# Supplementary Note: Sequential Substitutions in a Minibinder Against a DUF2240 Family Protein

The target is a DUF2240 family protein from the DPANN group.

Target sequence: MIEEESINAREELKRADHLIYVSLKYTRTVDVITSIIARLISAQQMTIDALLEWLEKKKKLKNVDTSKPYKIKVELIRGKLKKDENIIEFLDFYDYLMKIMKAEHLKKEEFRKNVRLIAQDKSGNIIDEVGIEVLKEYYKKVCNQMDNIEKIMK

Starting binder sequence: GSYFEEFLEVLREGDPAVQEAFIAYAKGGSAEELKSLFRQLFEKFKELRDRHPEDAERVVRVIGNIHVHLSDRGAEDAELDSKLEEIGAYYDQ

A model of the two together, with the target as the first chain:
């Protein structure tokens, strides 16, 4: 269960890596950018499920149900691990990527190296501009956060 | 094959919702069907890119989405990756 979820999360990161360094490098569309962000979120969700099962194993949660909405799962983990800076930062970054995906999207400079997804809120304020280099940074951040979480769950 | 020109006409009709529906439909094909479609689209890209750049861009968008879907299935192909590199080189000019 916990090990299977961690293996699956790493497989999602492998796919994100290939999409960044092959697909997006050459077919520079916002479609591909959103596909990569979705892979990062999928890896984060699998890690969230592993954390819930780990908390149940440690008897800090009862009757864990990984079929619940991830918003609920995140809040359960925050309640139990509120003093763990690495866990809270991971959950904050998950919420941030979800916010980008739920936002309104504009497309800039598609097919060029400077392709960007522009995420904006309902007021039109820019939340983020996600291009190739930003995606590489987000990928590395998720990888590092998962390394730290795997150490915690040993 | 013969459906290829009908496919381009769908792309030209240009409604983003129709294009998204077609991309979702293409994801239902086998890996070999998607690779075959990829190769046909790449040849069409080369035909279109100088005289019909907007059509070429529509084709490249579909190529990119096919590549993502092949990657999701673990069906990456070095020949197809090389064709992607050629597309990027064209737009770098």
């Amino acid at each position: 269960m916990i090990e299977e979820e961690s293996i699956n999360a790493r497989e999602e990161l492998k796919r994100a890596d290939h999409l960044i360094y092959v697909s997006l490098k050459y077919t520079r569309t916002v479609d591909v950018i959103t596909s990569i962000i979705a892979r990062l979120i999928s890896a984060q969700q699998m890690t969230i499920d592993a954390l819930l099962e780990w908390l149940e194993k440690k008897k800090k949660l009862k009757n864990v149900d990984t079929s619940k909405p991830y918003k609920i799962k995140v809040e359960l983990i925050r309640g139990k691990l509120k003093k763990d800076e690495n866990i809270i930062e991971f959950l904050d970054f998950y919420d941030y990527l979800m916010k980008i995906m739920k936002a309104e999207h504009l497309k800039k400079e598609e097919f060029r190296k400077n392709v960007r997804l522009i995420a904006q809120d309902k007021s039109g304020n820019i939340i983020d501009e996600v291009g190739i280099e930003v995606l590489k940074e987000y990928y590395k951040k998720v990888c590092n956060q998962m390394d730290n979480i795997e150490k915690i769950m040993k | 094959g013969s459906y290829f020109e009908e496919f381009l006409e769908v792309l030209r009709e240009g409604d983003p919702a129709v294009q998204e529906a077609f991309i979702a439909y293409a994801k239902g094909g086998s890996a070999e069907e998607l690779k075959s479609l990829f190769r046909q689209l790449f040849e069409k890209f080369k035909e279109l890119r100088d005289r019909h750049p907007e059509d070429a861009e529509r084709v490249v968008r579909v190529i990119g989405n096919i590549h993502v879907h092949l990657s999701d299935r673990g069906a990456e192909d070095a020949e197809l990756d090389s064709k992607l590199e050629e597309i990027g080189a064209y737009y770098d000019q």

All structures and outcomes below are computed; nothing here has been tested in the laboratory.

## 1. Trial 1: Gly64 to Asn and Val68 to Asn

Both positions lie on binder helix 4. In the starting design, the first baseline, Gly64 makes only slight contact with target Ser23, Thr27 and Val32, while Val68 rests against target Leu19, Val32 and Ser35.

Binding outlook for the pair: likely negative, by a large margin. Asn64 gains modelled hydrogen bonds to target Thr27 and Thr29, and Asn68 gains one to target Ser35, but the nonpolar contacts of Val68 disappear. A plausible reason is that a polar amide suits the greasy patch around Leu19 and Val32 poorly. The baseline is unchanged.

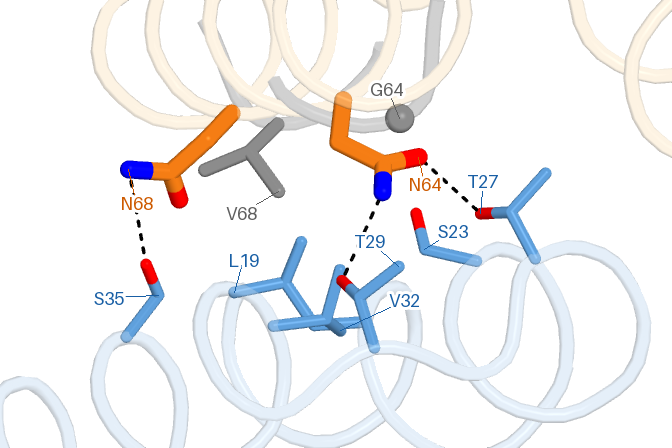
Close-up of Val68 to Asn and Gly64 to Asn, with old side chains gray, new ones orange, and target residues, including Leu19, Val32 and Ser35, blue. Only one of the repeated predictions is pictured each time, with dashes for its possible hydrogen bonds; the text goes by what most predictions agree on, which may be fewer bonds.

## 2. Trial 2: Val68 to Ser and Asp72 to Glu

Val68 again starts against target Leu19, Val32 and Ser35. Asp72, further along helix 4, forms a salt bridge with target Arg39.

The predicted effect of this pair on binding is strongly negative. Ser68 keeps only marginal contact with its former neighbors. Glu72 retains the salt bridge and also touches target Leu19. Elsewhere, Val60 loses target Thr27 and Asp92 loses its salt bridge with target Lys113. The small, polar serine probably fills the nonpolar patch too poorly, though the two substitutions are not separated. The baseline stays as it was.

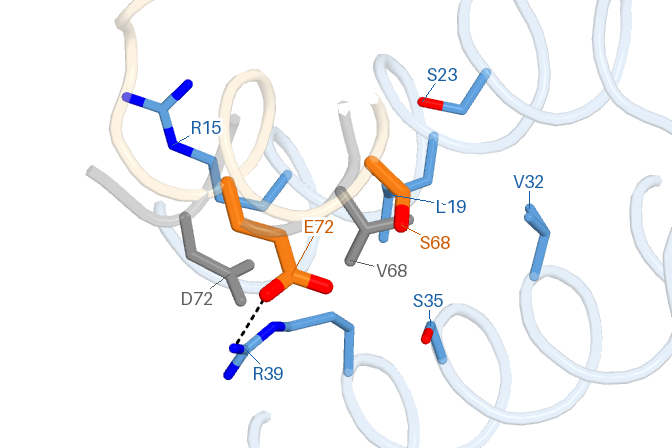
Close-up of Val68 to Ser and Asp72 to Glu, with target Leu19, Val32, Ser35 and Arg39.

## 3. Trial 3: His69 to Phe and Glu85 to Lys

His69, on helix 4, has no lasting contact with the target. Glu85, on helix 5, lies against target Tyr26.

If both substitutions are made, the binder is predicted to bind the target better. Yet the contacts hardly move: Phe69 still does not engage the target, and Lys85 lies against Tyr26 just as Glu85 did. The contacts therefore do not explain the gain, nor show which substitution supplies it. Phe69 and Lys85 both enter the new baseline.

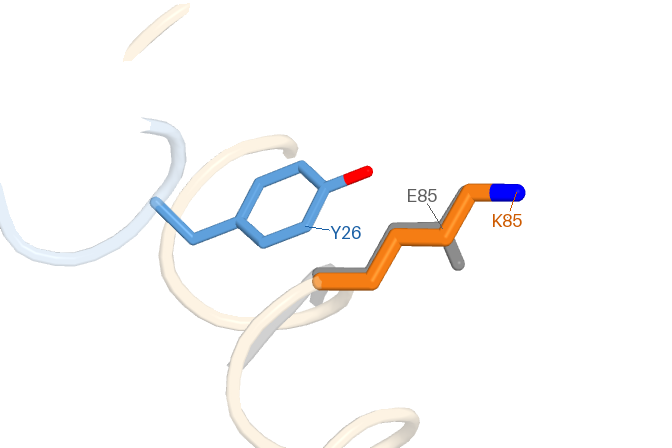
Close-up of Glu85 to Lys beside target Tyr26.

## 4. Trial 4: Lys27 to Arg and Tyr91 to Leu

Lys27, on helix 2, has no lasting target contact. Tyr91, near the end of helix 5, rests against target Phe111, a loop residue.

Relative to the baseline, this pair is predicted to strengthen the association with the target. Arg27 remains out of contact, whereas Leu91 touches target Thr27 and Arg28 as well as Phe111. His67 loses its hydrogen bond to target Ser23. The broader nonpolar contact of leucine is a likely contributor, but the pair is not separated here. Arg27 and Leu91 join Phe69 and Lys85 in the baseline.

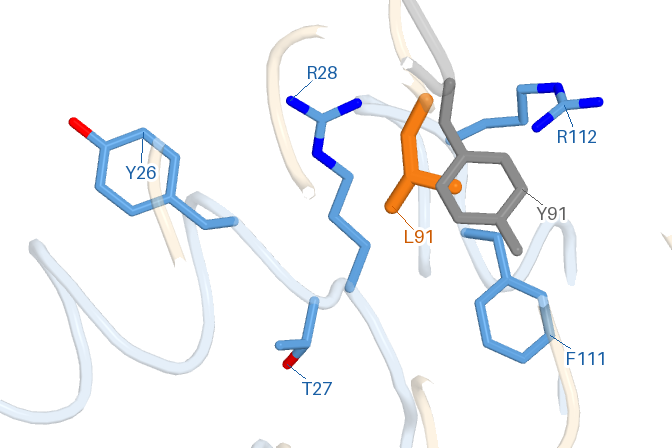
Close-up of Tyr91 to Leu, with target Thr27, Arg28 and Phe111.

## 5. Trial 5: Glu9 to Ala and Gly29 to Ala

Glu9 sits on helix 1 and Gly29 in a loop. Neither has a lasting contact with the target.

Annotation for the binder: this pair is predicted to make it bind the target no differently. Both alanines stay out of contact, and the only recorded change is a regained hydrogen bond from His67 to target Ser23. A neutral result fits positions away from the interface. The baseline is kept.

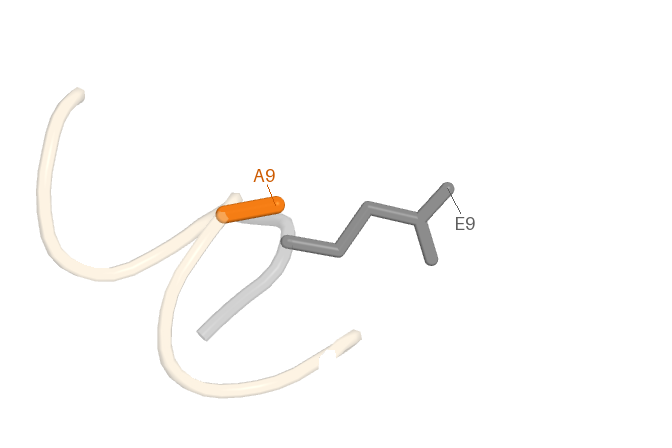
Close-up of Glu9 to Ala, with no target residue near enough to be drawn.

## 6. Trial 6: Asp72 to Glu and Leu91 to Tyr

Asp72 pairs with target Arg39. Leu91 touches target Thr27, Arg28 and Phe111.

Binding outlook: likely negative. Glu72 preserves the salt bridge. Tyr91 keeps Phe111 and adds a backbone hydrogen bond to target Arg112, but gives up Thr27 and Arg28. Several helix 4 contacts also go: Arg61 with target Thr29, Val68 with Val32, and Ser71 with Leu19. The narrower contact at position 91 may contribute, although Glu72 cannot be excluded. The baseline does not change.

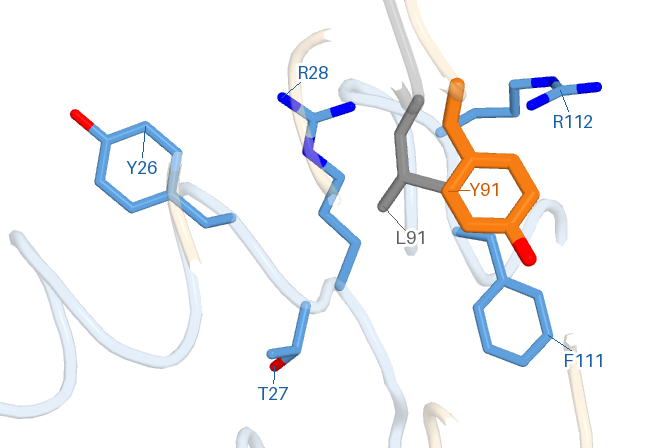
Close-up of Leu91 to Tyr, with target Thr27, Arg28, Phe111 and Arg112.

## 7. Trial 7: Val60 to Ala and Asp72 to Pro

Val60, on helix 4, rests against target Thr27 and Phe111. Asp72 holds its salt bridge with target Arg39.

The effect of the pair on binding is predicted to be negative, and large. Ala60 only grazes Thr27 and Phe111, while Pro72 loses the salt bridge and sits loosely near target Arg15. Leu91 also loses Thr27 and Arg28. Alanine offers less nonpolar surface, and proline commonly disrupts helices; either could underlie the loss. Neither substitution is retained.

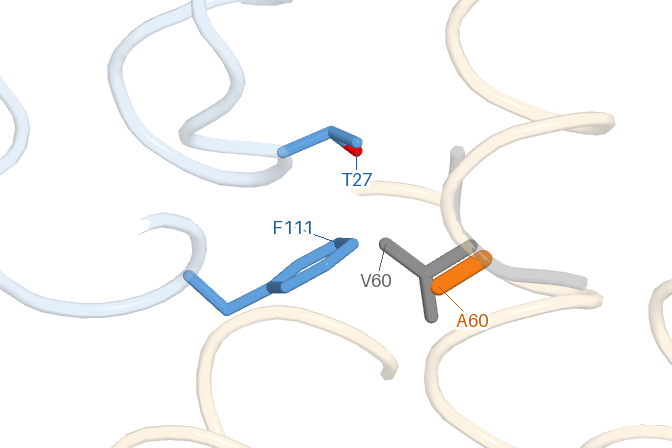
Close-up of Val60 to Ala, with target Thr27 and Phe111.

## 8. Trial 8: Gly64 to Leu and Asp92 to Leu

Gly64 lies close to target Ser23, Thr27 and Val32 with little contact. Asp92, at the end of helix 5, forms a salt bridge with target Arg28.

If this pair is made, the binder is predicted to bind the target far worse. The model no longer places the complex reliably, so no new contacts can be read for either leucine. Leucine may be too bulky for the close approach at Gly64, and at position 92 it cannot pair with Arg28. The earlier baseline remains.

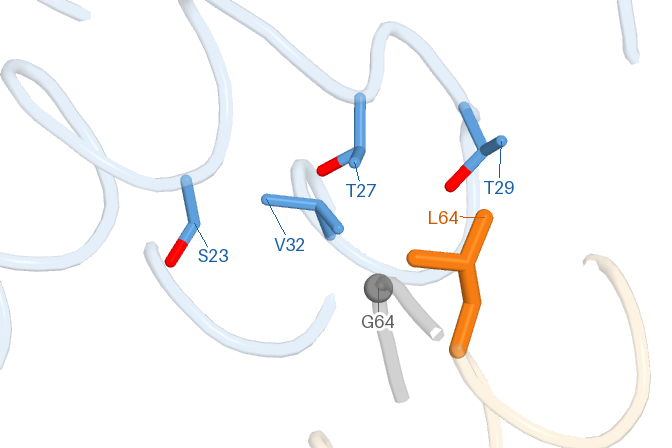
Close-up of Gly64 to Leu, with target Ser23, Thr27, Thr29 and Val32.

## 9. Trial 9: Asn65 to Glu and Ile87 to Leu

Asn65, on helix 4, hydrogen-bonds to target Asp31. Ile87, on helix 5, makes slight contact with target Tyr26.

Relative to the baseline, the pair is predicted to weaken the association with the target. Glu65 loses the hydrogen bond and places a negative charge near Asp31, while Arg61 no longer rests against that same residue. Leu87 stays at the margin, near Tyr26 and Thr27. Repulsion between Glu65 and Asp31 is the likeliest cause. Neither change is carried forward.

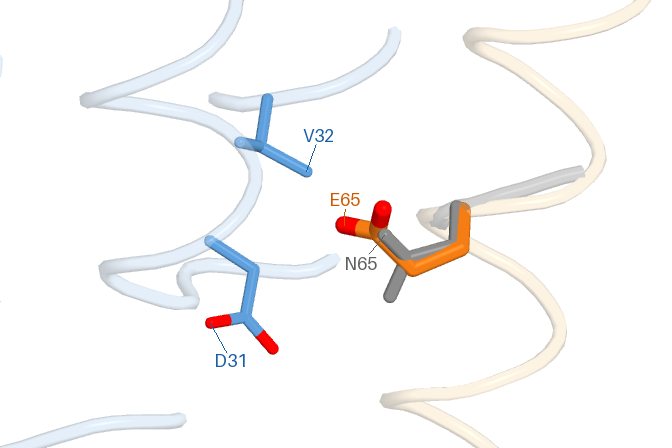
Close-up of Asn65 to Glu, with target Asp31 and Val32.

## 10. Trial 10: Glu57 to Lys and Glu76 to Asp

Glu57, on helix 4, lies against target Phe111. Glu76, in the loop before helix 5, lies against target His18.

Annotation for the binder: the pair is predicted to make it bind the target about equally well. Lys57 still covers Phe111, and Asp76 still meets His18. Contact with Phe111 evidently does not depend on a negative charge at position 57. The baseline is left unaltered.

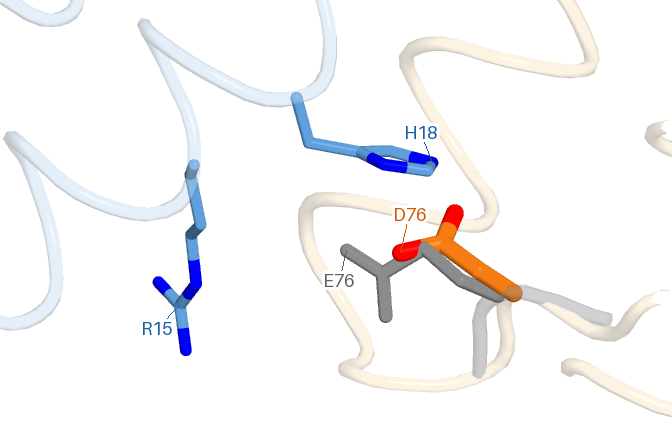
Close-up of Glu76 to Asp, with target Arg15 and His18.

## 11. Trial 11: Ile23 to Thr and Glu76 to Asp

Ile23, on helix 2, comes only marginally near target Asp31. Glu76 again lies against target His18.

Binding outlook: likely negative. Thr23 has no lasting target contact. Asp76 keeps His18 and gains a hydrogen bond to it, while Ser71 loses target Leu19. Because Glu76 to Asp also occurs in the neutral pair of trial 10, suspicion falls on Ile23 to Thr, perhaps through lost nonpolar packing inside the binder. The contacts alone do not settle this. The baseline stands.

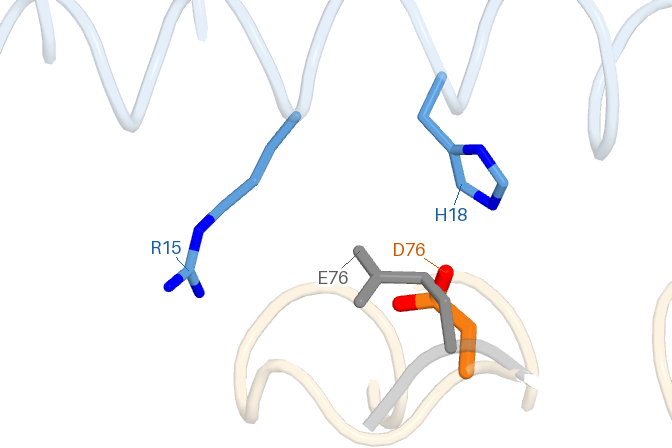
Close-up of Glu76 to Asp in the pair with Ile23 to Thr, showing target Arg15 and His18.

## 12. Trial 12: Arg61 to Phe and Ile87 to Arg

Arg61, on helix 4, forms salt bridges with target Asp31 and Glu110 and touches Thr29, despite having the like-charged Lys107 nearby. Ile87 makes slight contact with target Tyr26.

The predicted effect on binding is negative, by a wide margin. The complex has no dependable modelled placement, so new contacts cannot be assigned. Phenylalanine cannot replace the charge pairing of Arg61, a probable part of the loss; the share due to Arg87 is unknown. The baseline is retained.

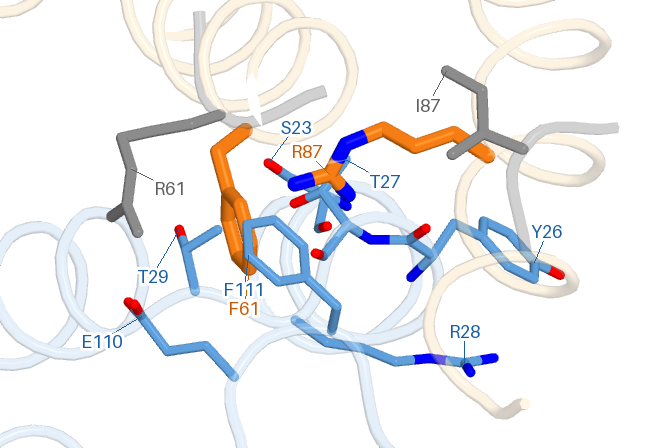
Arg61 to Phe and Ile87 to Arg laid onto the earlier design's pose, with target residues including Tyr26, Thr29, Glu110 and Phe111.

## 13. Trial 13: Arg61 to Gln and Leu84 to Gln

Arg61 bridges target Asp31 and Glu110. Leu84, on helix 5, rests against target Tyr26.

If the pair is made, the binder is predicted to bind the target worse. Gln61 hydrogen-bonds to Asp31 and touches Thr29 and Phe111, but both salt bridges are gone. Gln84 reaches target Val22, Tyr26 and Thr27, and Val68 loses Val32. The missing positive charge at position 61 is a reasonable explanation, with Gln84 a possible contributor. No substitution is adopted.

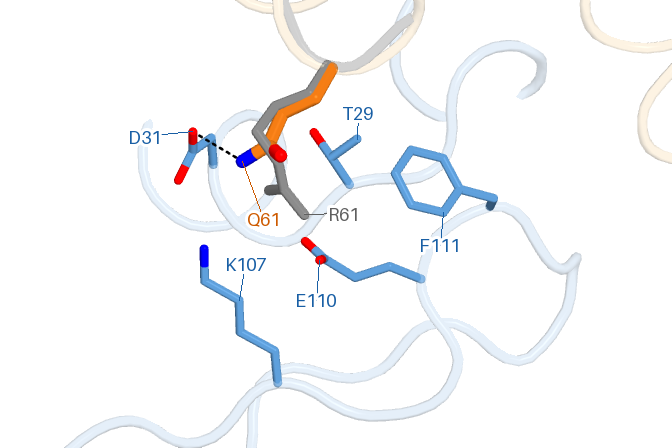
Close-up of Arg61 to Gln, with target Thr29, Asp31, Glu110 and Phe111.

## 14. Trial 14: Arg61 to Tyr and Lys85 to Leu

Arg61 holds the same two salt bridges. Lys85 lies against target Tyr26.

Relative to the baseline, this pair is predicted to weaken the association with the target. Tyr61 is well engaged, with hydrogen bonds to target Asp31 and Lys107 and contacts to Thr29, Asp31 and Phe111. Leu85 still meets Tyr26. Tyrosine probably cannot make up for the lost positive charge facing Asp31 and Glu110, though Leu85 may also matter. The baseline persists.

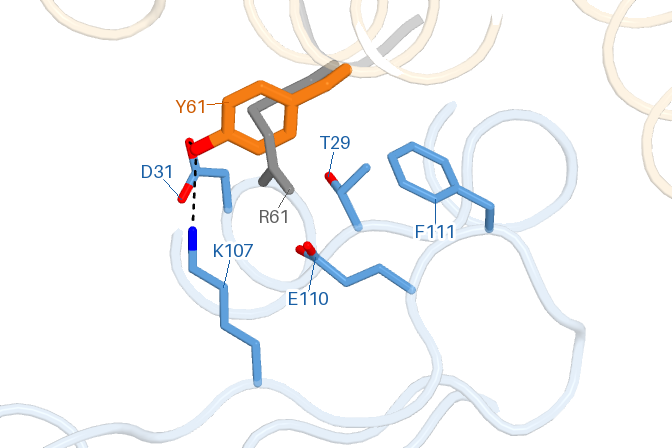
Close-up of Arg61 to Tyr, with target Asp31, Lys107, Glu110 and Phe111.

## 15. Trial 15: Asp72 to Ile and Leu91 to Phe

Asp72 pairs with target Arg39, and Leu91 touches target Thr27, Arg28 and Phe111.

Annotation for the binder: the pair is predicted to make it bind the target no differently. Ile72 loses the salt bridge but rests against Arg39 and makes a backbone hydrogen bond to target Arg15. Phe91 keeps Phe111 and adds a backbone hydrogen bond to Arg112, while losing Thr27 and Arg28. New contacts may offset those lost. The baseline is not replaced.

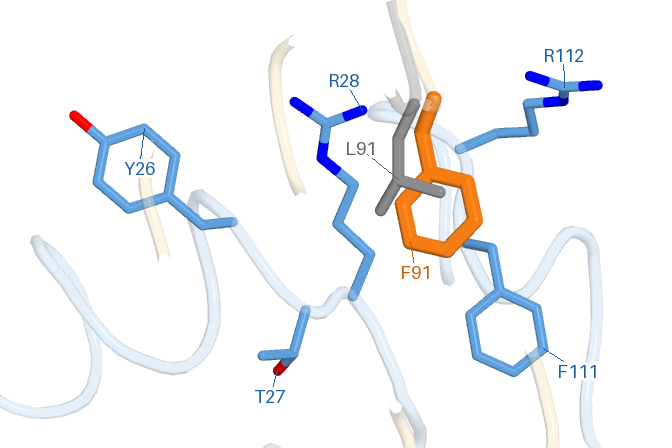
Close-up of Leu91 to Phe, with target Thr27, Arg28, Phe111 and Arg112.

## 16. Trial 16: Gly64 to Ala and Leu91 to Tyr

Gly64 lies near target Ser23, Thr27 and Val32, and Leu91 touches Thr27, Arg28 and Phe111.

Binding outlook: likely negative. Ala64 gains contact with Thr27. Tyr91 again keeps Phe111, gains the backbone hydrogen bond to Arg112, and loses Thr27 and Arg28. The helix 4 losses match those of trial 6. Since Tyr91 is common to both pairs, it is the likelier cause, but Ala64 is not cleared. The baseline remains in place.

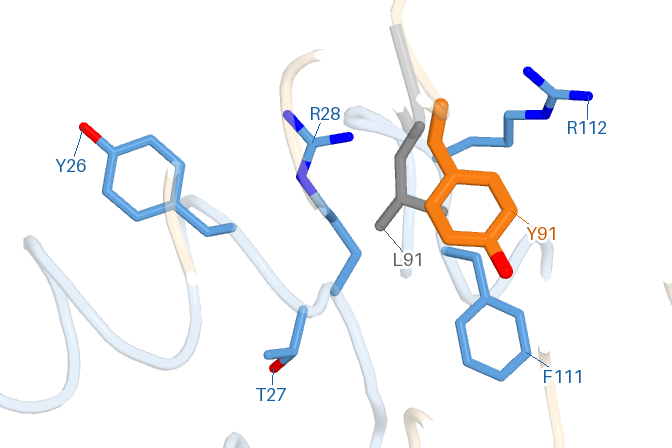
Close-up of Leu91 to Tyr in the pair with Gly64 to Ala, showing target Thr27, Arg28, Phe111 and Arg112.

## Final design

The best design is the one reached in trial 4, carrying Arg27, Phe69, Lys85 and Leu91. It is predicted to bind far better than the starting design.

Final binder sequence: GSYFEEFLEVLREGDPAVQEAFIAYARGGSAEELKSLFRQLFEKFKELRDRHPEDAERVVRVIGNIHVFLSDRGAEDAELDSKLKEIGAYLDQ

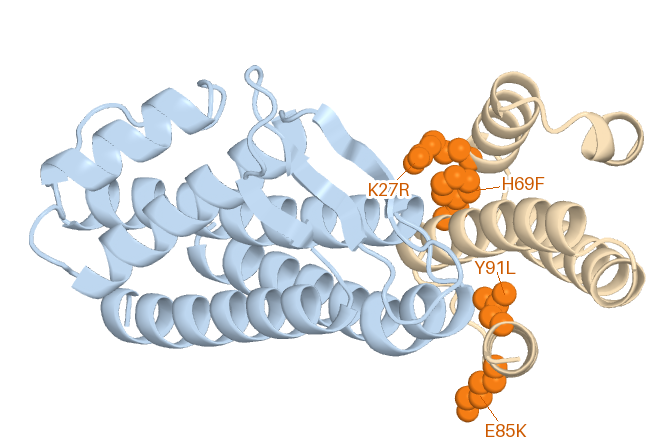
The whole final complex, with the target pale blue, the binder pale orange, and side chains that differ from the start shown as orange spheres.

## What this target wants from a binder

The predictions favor a helix 4 that combines nonpolar and charged side chains. Val68 should stay nonpolar to cover target Leu19 and Val32: Asn and Ser both appear in strongly unfavorable pairs. Val60 likely serves a similar role against Thr27 and Phe111, although its only test is combined with a proline. Position 64 favors glycine; every larger residue tried there falls in a losing pair, but never alone.

Arg61 is best kept as a positive charge facing target Asp31 and Glu110, since Phe, Gln and Tyr all accompany predicted losses. Next to it, Asn65 suits Asp31, and a negative charge there is best avoided. Asp72 pairs with Arg39, yet that salt bridge does not look essential: Ile is tolerated alongside Phe91, while Glu, which preserves the bridge, appears only in losing pairs. Proline is a poor risk at this position.

On helix 5, position 91 favors leucine over tyrosine in every pair that compares them, and phenylalanine may be acceptable. Lys85 belongs to a favorable pair, for reasons the contacts do not reveal. Positions 57 and 76 appear more forgiving, as Lys57 and Asp76 together cost nothing in the model.

Hydrogen bonds gained by a substitution do not reliably compensate for lost nonpolar cover or charge pairing.